User: The target is a Sel1 repeat-containing protein from Ectothiorhodospira: MHTISLDSAMQLTGLSKRTLWRRVSFAPYPTRRESHAGSRTLIAIETIEADLPAPLEPGDDAIIAQADQGDAEAQNDVAMMLMEAERYDLAIHWLRLASEQEYPDAMHWLGRCYISGRGLDRDEAIGLDWIRRAAHKGHIISQRQVERLGHER

The starting binder is a nanobody: DVQLVESGGGLVHPGGSLRLSCAASGRTVSDYDMGWFRQAPGKDREFVAAIERIFGDTYYADSVQGRFTISRDNDKNSVYLQMNSLKPEDTAVYYCAAGPNPLFLGRARDYDYWGRGTQVTVSS

Computed backbone of the complex, before any changes:
Amino acid sequence: MHTISLDSAMQLTGLSKRTLWRRVSFAPYPTRRESHAGSRTLIAIETIEADLPAPLEPGDDAIIAQADQGDAEAQNDVAMMLMEAERYDLAIHWLRLASEQEYPDAMHWLGRCYISGRGLDRDEAIGLDWIRRAAHKGHIISQRQVERLGHER
Amino acid sequence: DVQLVESGGGLVHPGGSLRLSCAASGRTVSDYDMGWFRQAPGKDREFVAAIERIFGDTYYADSVQGRFTISRDNDKNSVYLQMNSLKPEDTAVYYCAAGPNPLFLGRARDYDYWGRGTQVTVSS
């Protein structure tokens, strides 16, 4: 049984803290506090499974738990799951967390979201800046894209 | 605000080739991500190919990868779909589409402007 913080649960479902506490109060799963990594209340992922934008596939609960714990690749994977479910508003949170850790795929996708205006207000200049930063961090697709802009000026 | 007119459809034998054209007016094709979609009778509209406006990246459905080529000619304000090695399952009405801001170029609902379509029939 994998557990996550209430904050992560809010960012996976779009539910308010009040609504999440209501879910917890009716669930058969105990809550826990994380005693050694900072004070966070942890809930079982099963508590919110029916509220997720898409059904979990095998292994998704482990990826979600890893994203909650700060793993940048897992945060990017969660963002992709949310984007596939068309919850761009929720995906931005996870892309930002991974991008703050300079995870190149997330930086690229955050740039794409700015260019398209999905999940946040459209801003091509900010989006292109994120693409250039991803290229600097080794993102191959972003490097090719930046080179194409330079050659077509 | 952009108007799209497809042409170049027709009847062709399996293994043959066709080149579809999409002429734009009102606005330039360089302002949009451009896509080709198709719809066979009784089926959902499906993605075929797209060309992204900022970087020029091209995208293809798996079913057409290696056989179809999308291109853009800004001077003629047109987008093309070169279709080689045509199969009976390629039979459909082909639609040109334009979207200023699609995030996923394969999703039809992300495109705002559509042509009326051109029929492609692949038959012996």
């Amino acid at each position: 049984m994998h557990t996550i913080s209430l904050d992560s649960a809010m960012q996976l479902t779009g539910l308010s803290k009040r609504t999440l506490w209501r879910r917890v109060s009716f669930a058969p799963y105990p809550t826990r506090r994380e005693s050694h990594a900072g004070s966070r209340t942890l809930i079982a992922i099963e508590t919110i499974e029916a509220d997720l934008p898409a059904p979990l596939e095998p292994g998704d609960d482990a990826i979600i738990a890893q994203a909650d714990q700060g793993d940048a690749e897992a945060q990017n994977d969660v963002a992709m799951m949310l984007m596939e479910a068309e919850r761009y508003d929720l995906a931005i949170h996870w892309l930002r967390l991974a991008s703050e850790q300079e995870y190149p795929d997330a930086m690229h996708w955050l740039g794409r979201c700015y260019i398209s205006g999905r999940g946040l207000d459209r801003d091509e200049a900010i989006g292109l800046d994120w693409i250039r930063r991803a290229a600097h961090k080794g993102h191959i697709i972003s490097q090719r894209q930046v080179e194409r802009l330079g050659h077509e000026r | 605000d952009v108007q799209l007119v497809e042409s170049g459809g027709g009847l062709v034998h399996p293994g043959g080739s066709l080149r579809l054209s999409c002429a734009a007016s009102g606005r330039t094709v360089s302002d949009y991500d451009m896509g080709w979609f198709r719809q066979a009778p009784g089926k959902d509209r499906e993605f075929v190919a797209a060309i992204e406006r900022i970087f020029g990246d091209t995208y293809y459905a798996d079913s057409v990868q290696g056989r179809f080529t999308i291109s853009r000619d800004n001077d003629k304000n047109s987008v093309y779909l070169q279709m080689n090695s045509l199969k009976p399952e390629d039979t459909a009405v082909y639609y040109c589409a334009a979207g200023p801001n699609p995030l996923f170029l394969g999703r039809a609902r992300d495109y705002d402007y559509w042509g009326r379509g051109t029929q492609v029939t692949v038959s012996s």

How does it sit on the target?

Model: Its CDR2 loop lies against target residues including Ile115, Leu128 and Gln145, while CDR3 covers the area around target Tyr88 and Arg112. All structures and binding outcomes here are computed, not measured. Numbering is sequential along each chain, with no antibody scheme, and substitutions are always in the binder.

User: Binder Phe55 rests against target Leu128, Ile131, Gln145 and Leu149. What does Phe55Leu do to the strength of the complex?

Model: It is predicted to weaken it greatly, and no reliable binding pose emerges. Leucine probably fills this largely hydrophobic patch less well than a flat ring.

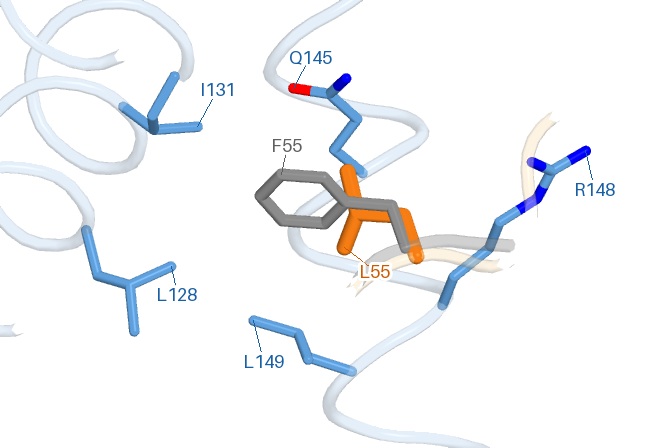
Phe55Leu overlaid on the earlier pose near target Leu128 and Leu149, with the old side chain gray, the new one orange and target residues blue. Dashes in these pictures mark polar contacts in a single prediction; only those that persist from model to model count as bonds in the text.

User: At the same patch, does Phe55Ile render the binder less effective?

Model: Yes, far less effective in the prediction, with no dependable placement. Isoleucine is hydrophobic too, so size and shape seem to matter.

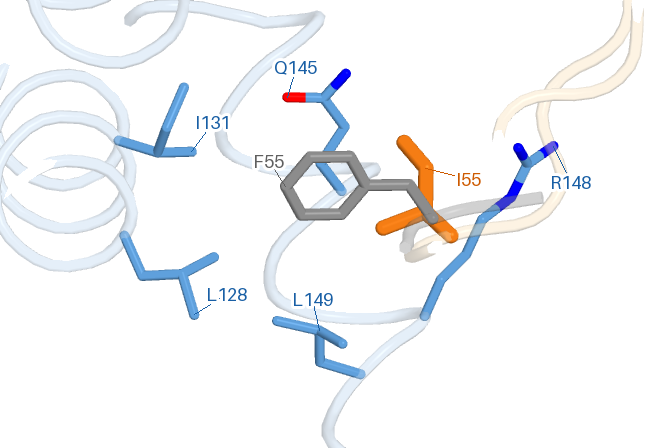
Phe55Ile overlaid on the earlier pose near target Leu128, Ile131 and Leu149.

User: Binder Arg109 leans on target Glu86 and forms a salt bridge with it. Can you tell me whether Arg109Glu damages the interface?

Model: Yes, predicted binding suffers badly, and the pose becomes uncertain. Reversing the charge probably turns attraction into repulsion.

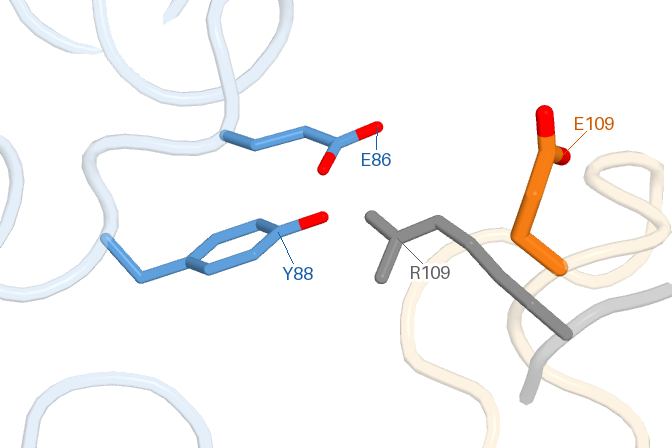
Arg109Glu beside target Glu86 and Tyr88.

User: What happens to binding with Phe55His, which changes the ring facing target Leu128 and Ile131?

Model: It is expected to fall sharply, with no convincing pose. Histidine's ring is smaller and more polar, which likely suits these neighbours poorly.

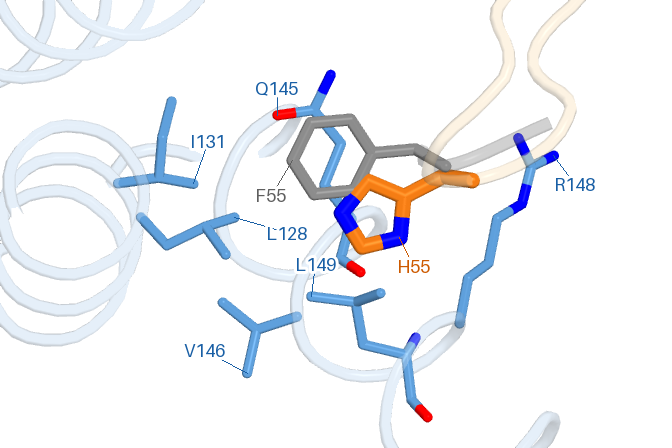
Phe55His overlaid on the earlier pose near target Leu128, Ile131 and Gln145.

User: Binder Leu105 only grazes target Arg112. What does Leu105Val do to the strength of the complex?

Model: Nothing notable is predicted. Valine makes no consistent target contact, suggesting the original touch adds little. The starting design remains the current lead.

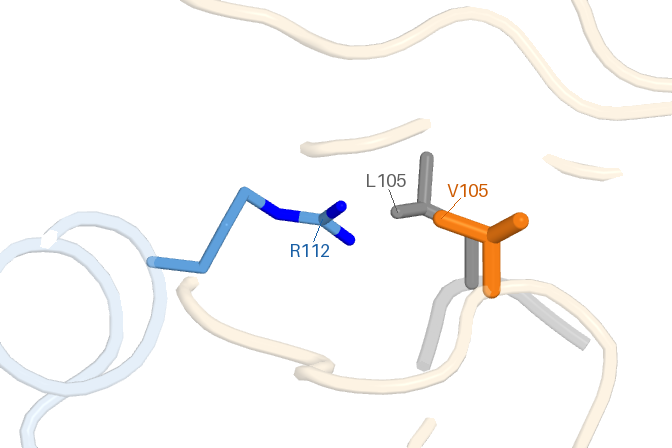
Leu105Val beside target Arg112.

User: Binder Arg53 pairs with target Glu124 near the like-charged Arg122, and binder Phe104 meets target Met83, Tyr88 and Trp109. Does Arg53Ser/Phe104Thr make the binder less effective?

Model: Yes, much less effective as modelled, and its position is unresolved. Losing the salt bridge, the aromatic packing or both could be responsible; this step cannot separate them.

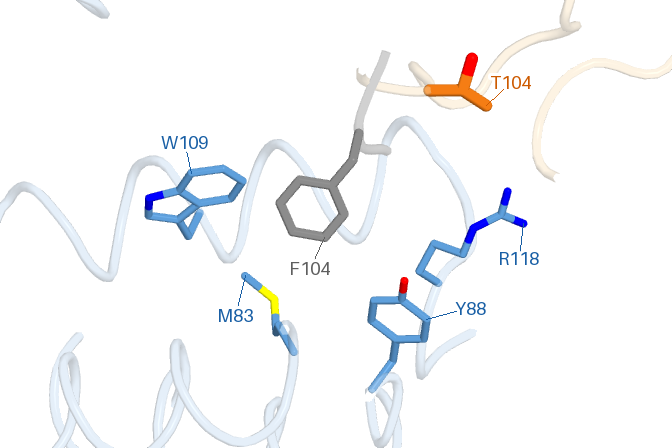
Phe104Thr overlaid on the earlier pose near target Met83, Tyr88 and Trp109.

User: Phe55Tyr adds a hydroxyl to the ring against target Leu128 and Leu149. Does it damage the interface?

Model: Yes, computed binding suffers heavily, with no trustworthy pose. The patch may lack the room or a hydrogen-bond partner for that hydroxyl.

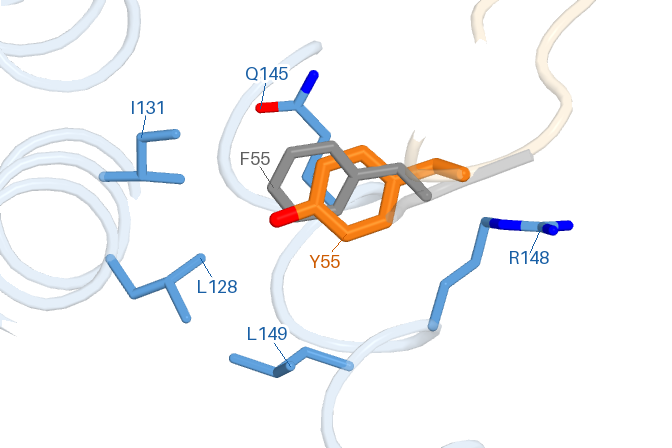
Phe55Tyr beside target Leu128, Ile131 and Leu149.

User: Binder Leu103 nestles among target Tyr88, Arg112, Cys113, Ser116 and Arg118, with a backbone hydrogen bond to Arg112. What happens to binding in the Leu103His variant?

Model: It is predicted to drop steeply, and the binder cannot be placed reliably. Burying a polar ring here is probably costly.

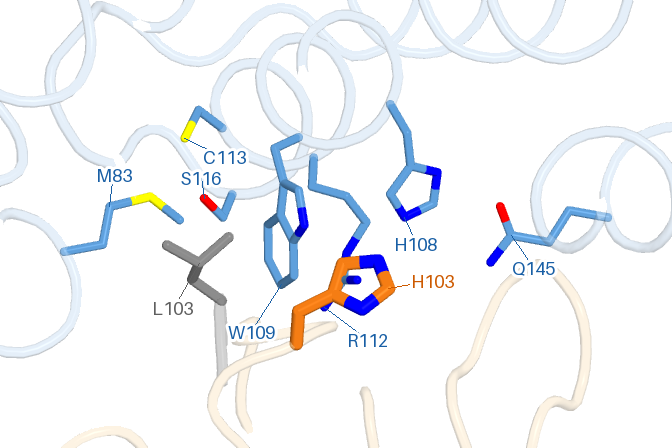
Leu103His overlaid on the earlier pose near target Trp109, Arg112 and Cys113.

User: Binder Pro102 brushes target Ser116 and Arg118. What does Pro102Ala do to the strength of the complex?

Model: It strengthens it in the prediction, and this variant becomes the current lead. Alanine touches the same residues just as lightly, and binder Leu103 loses contact with target Cys113, so the contacts don't explain the gain. Removing proline's backbone constraint may let the loop settle better.

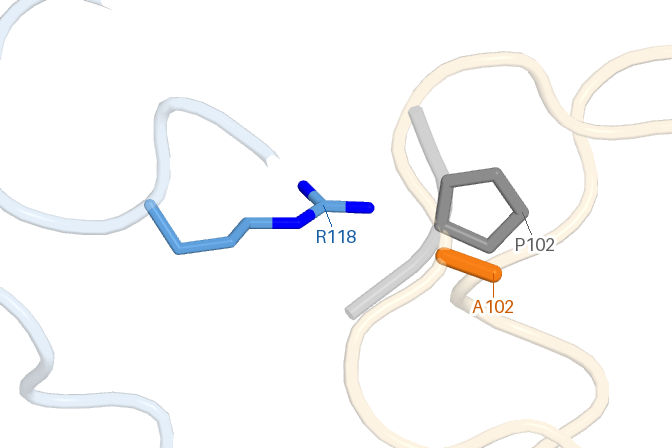
Pro102Ala beside target Arg118.

User: Binder Asp110 forms a salt bridge with target Arg118. Does Asp110Glu render the binder less effective?

Model: No, it is predicted to be more effective, so the current lead now carries Pro102Ala/Asp110Glu. The same bridge remains, and glutamate's extra reach may give it better geometry.

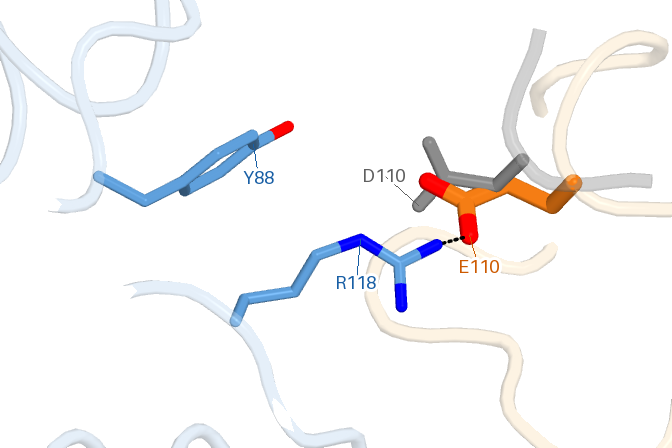
Asp110Glu beside target Tyr88 and Arg118.

User: Binder Arg53 bridges to target Glu124 near Arg122, while binder Leu105 skims target Arg112. Can you tell me whether Arg53Glu/Leu105Glu damages the interface?

Model: Yes, modelled binding suffers greatly. The binder sits differently, its Glu53 without a regular partner and its Glu105 only skimming target Arg112. Losing the bridge to target Glu124 is a plausible cause, but neither substitution is tested alone.

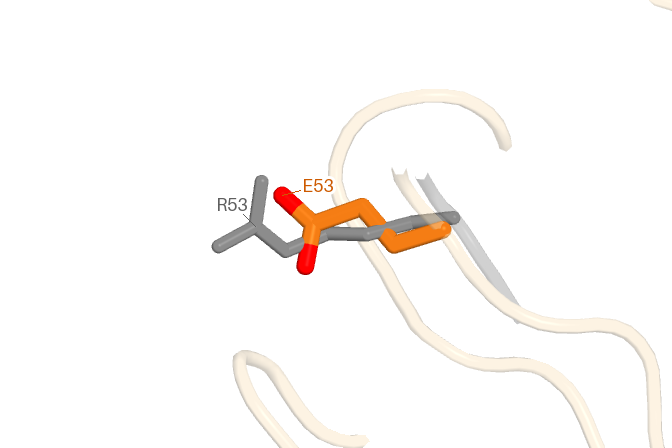
Arg53Glu with the earlier binder overlaid on the new pose, and no target residue close enough to draw.

User: In the current lead, binder Phe55 touches target Ile115 as well as its original partners. What happens to binding with Phe55Leu now?

Model: It is again predicted to fall sharply, without a credible pose. The CDR3 gains apparently cannot make up for the missing ring.

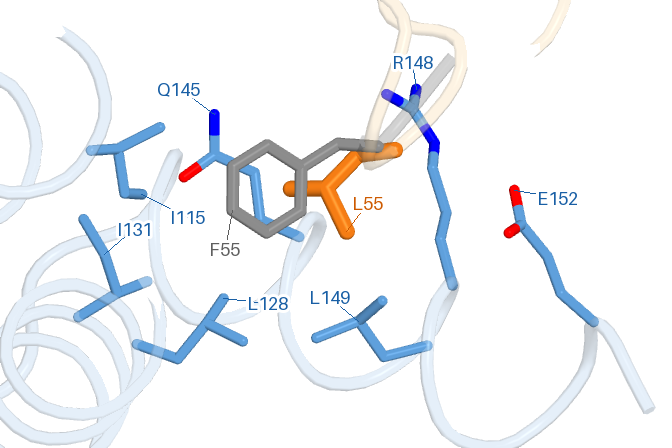
Phe55Leu overlaid on the earlier pose near target Ile115, Leu128 and Leu149.

User: Binder Arg109 still pairs with target Glu86. What does Arg109Tyr do to the strength of the complex?

Model: It weakens the predicted complex greatly. Tyrosine lies against target Glu86 and hydrogen-bonds to target Tyr88, but the salt bridge is gone. Together with Arg109Glu, this suggests that the positive charge matters.

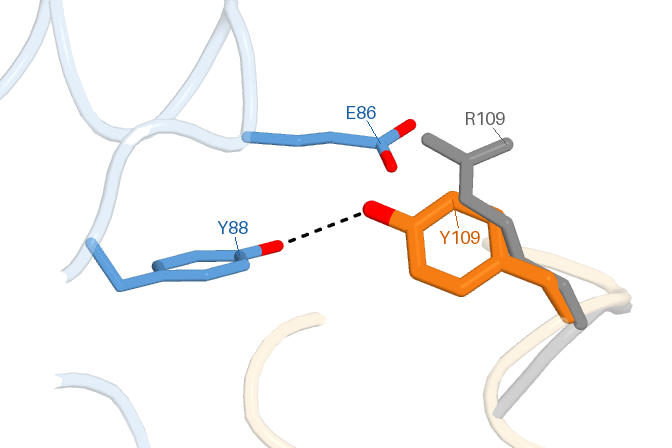
Arg109Tyr beside target Glu86 and Tyr88.

User: Does Phe55Tyr, at the patch around target Ile115 and Leu128, make the current lead less effective?

Model: Yes, far less effective by prediction. The binder adopts another pose, with its Tyr55 against target Trp109 and Arg112. That fits the idea that the original patch accommodates a hydroxyl poorly.

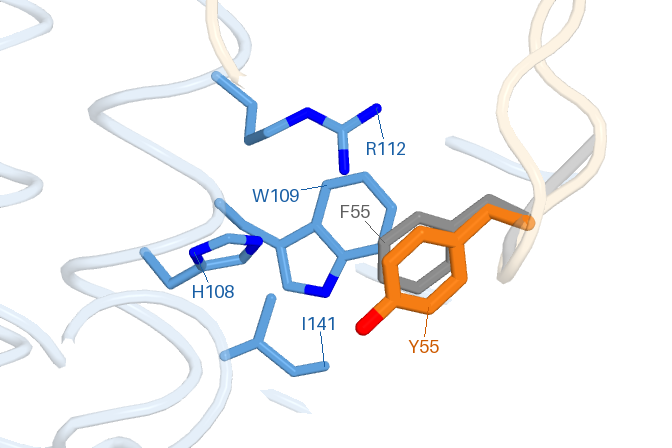
Phe55Tyr near target Trp109 and Arg112, with the earlier binder overlaid on the new pose.

User: Binder Leu103 now contacts target Met83, Tyr88, Trp109, Arg112 and Arg118, keeping its backbone bond. Does Leu103Arg damage the interface?

Model: Yes, binding is expected to suffer severely, and no clear pose appears. The substitution likely buries a positive charge beside two target arginines.

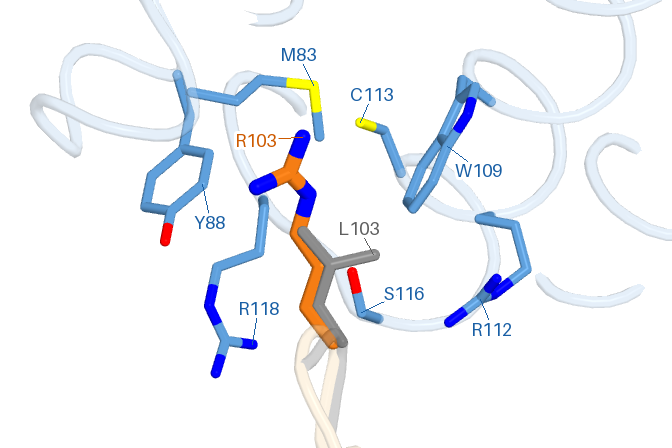
Leu103Arg overlaid on the earlier pose near target Tyr88, Arg112 and Arg118.

User: Binder Gly56 has no consistent target contact. What happens to binding in the Gly56Leu variant?

Model: It is predicted to stay put, so the substitution is not kept. Binder residues 55 and 56 gain backbone hydrogen bonds to target Arg148, while binder Leu103 loses touch with target Met83. These shifts may offset each other, and the new side chain seems to add little.

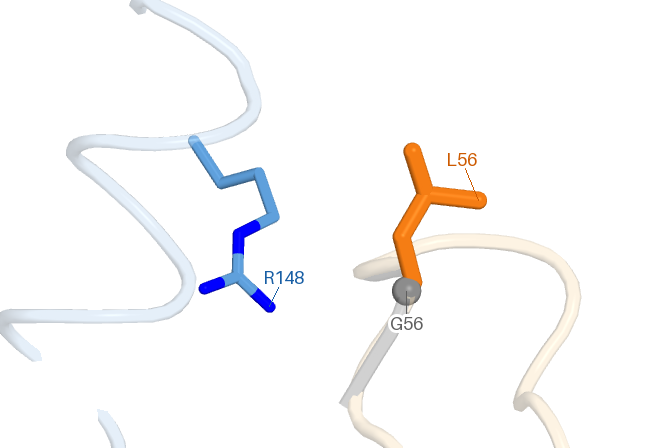
Gly56Leu beside target Arg148.

User: Binder Leu103 sits among target Met83, Tyr88, Trp109, Arg112 and Arg118, and binder Leu105 grazes that same Arg112. What does Leu103Phe/Leu105Phe do to the strength of the complex?

Model: It is predicted to strengthen it, and both substitutions join the current lead. Binder Phe103 keeps leucine's contacts and adds target Cys113, while binder Phe105 still only grazes target Arg112. Binder Phe104 trades target Trp109 for Glu84, and binder Arg107 gains a hydrogen bond to the backbone of target Glu84 and a salt bridge with Glu86. Fuller packing at binder position 103 may explain the gain, though neither substitution is isolated.

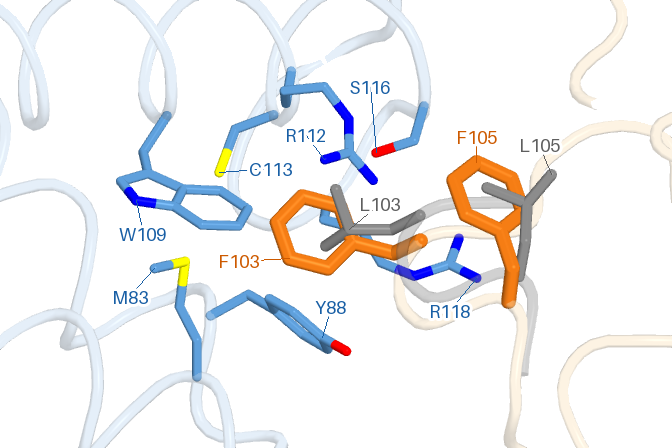
Leu103Phe/Leu105Phe near target Met83, Tyr88, Trp109 and Arg112.

User: Which design comes out best overall, and what does this target want from a binder?

Model: The best carries Pro102Ala/Leu103Phe/Leu105Phe/Asp110Glu. Its interface is modelled with confidence, and it is predicted to bind far better than the starting design.

Its sequence is: DVQLVESGGGLVHPGGSLRLSCAASGRTVSDYDMGWFRQAPGKDREFVAAIERIFGDTYYADSVQGRFTISRDNDKNSVYLQMNSLKPEDTAVYYCAAGPNAFFFGRAREYDYWGRGTQVTVSS

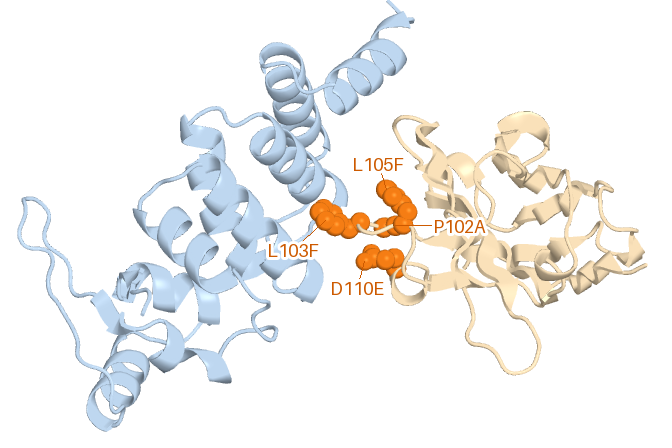
The whole final complex, with the target pale blue, the binder pale orange and side chains that differ from the start as orange spheres.

The predictions favor two hydrophobic anchors on the binder. One is phenylalanine at 55, against target Ile115, Leu128, Ile131 and Leu149. The other is leucine or phenylalanine at 103, among target Met83, Tyr88, Trp109 and Arg112, with binder Phe104 alongside.

Around these anchors, they favor complementary charges: binder Arg109 facing target Glu86, and an acid at binder 110, preferably glutamate, facing target Arg118. Binder Arg53, Asp57 and Arg107 also pair with target Glu124, Arg148 and Glu86 respectively, though their individual contributions are untested. In the binder, alanine is preferred to proline at 102, while 56 tolerates leucine and 105 tolerates valine.

The predictions argue against smaller or more polar replacements for binder Phe55, histidine or arginine at 103, and losing the positive charge at 109. Both paired substitutions that remove binder Arg53 also fare poorly, so keeping it is the safer choice.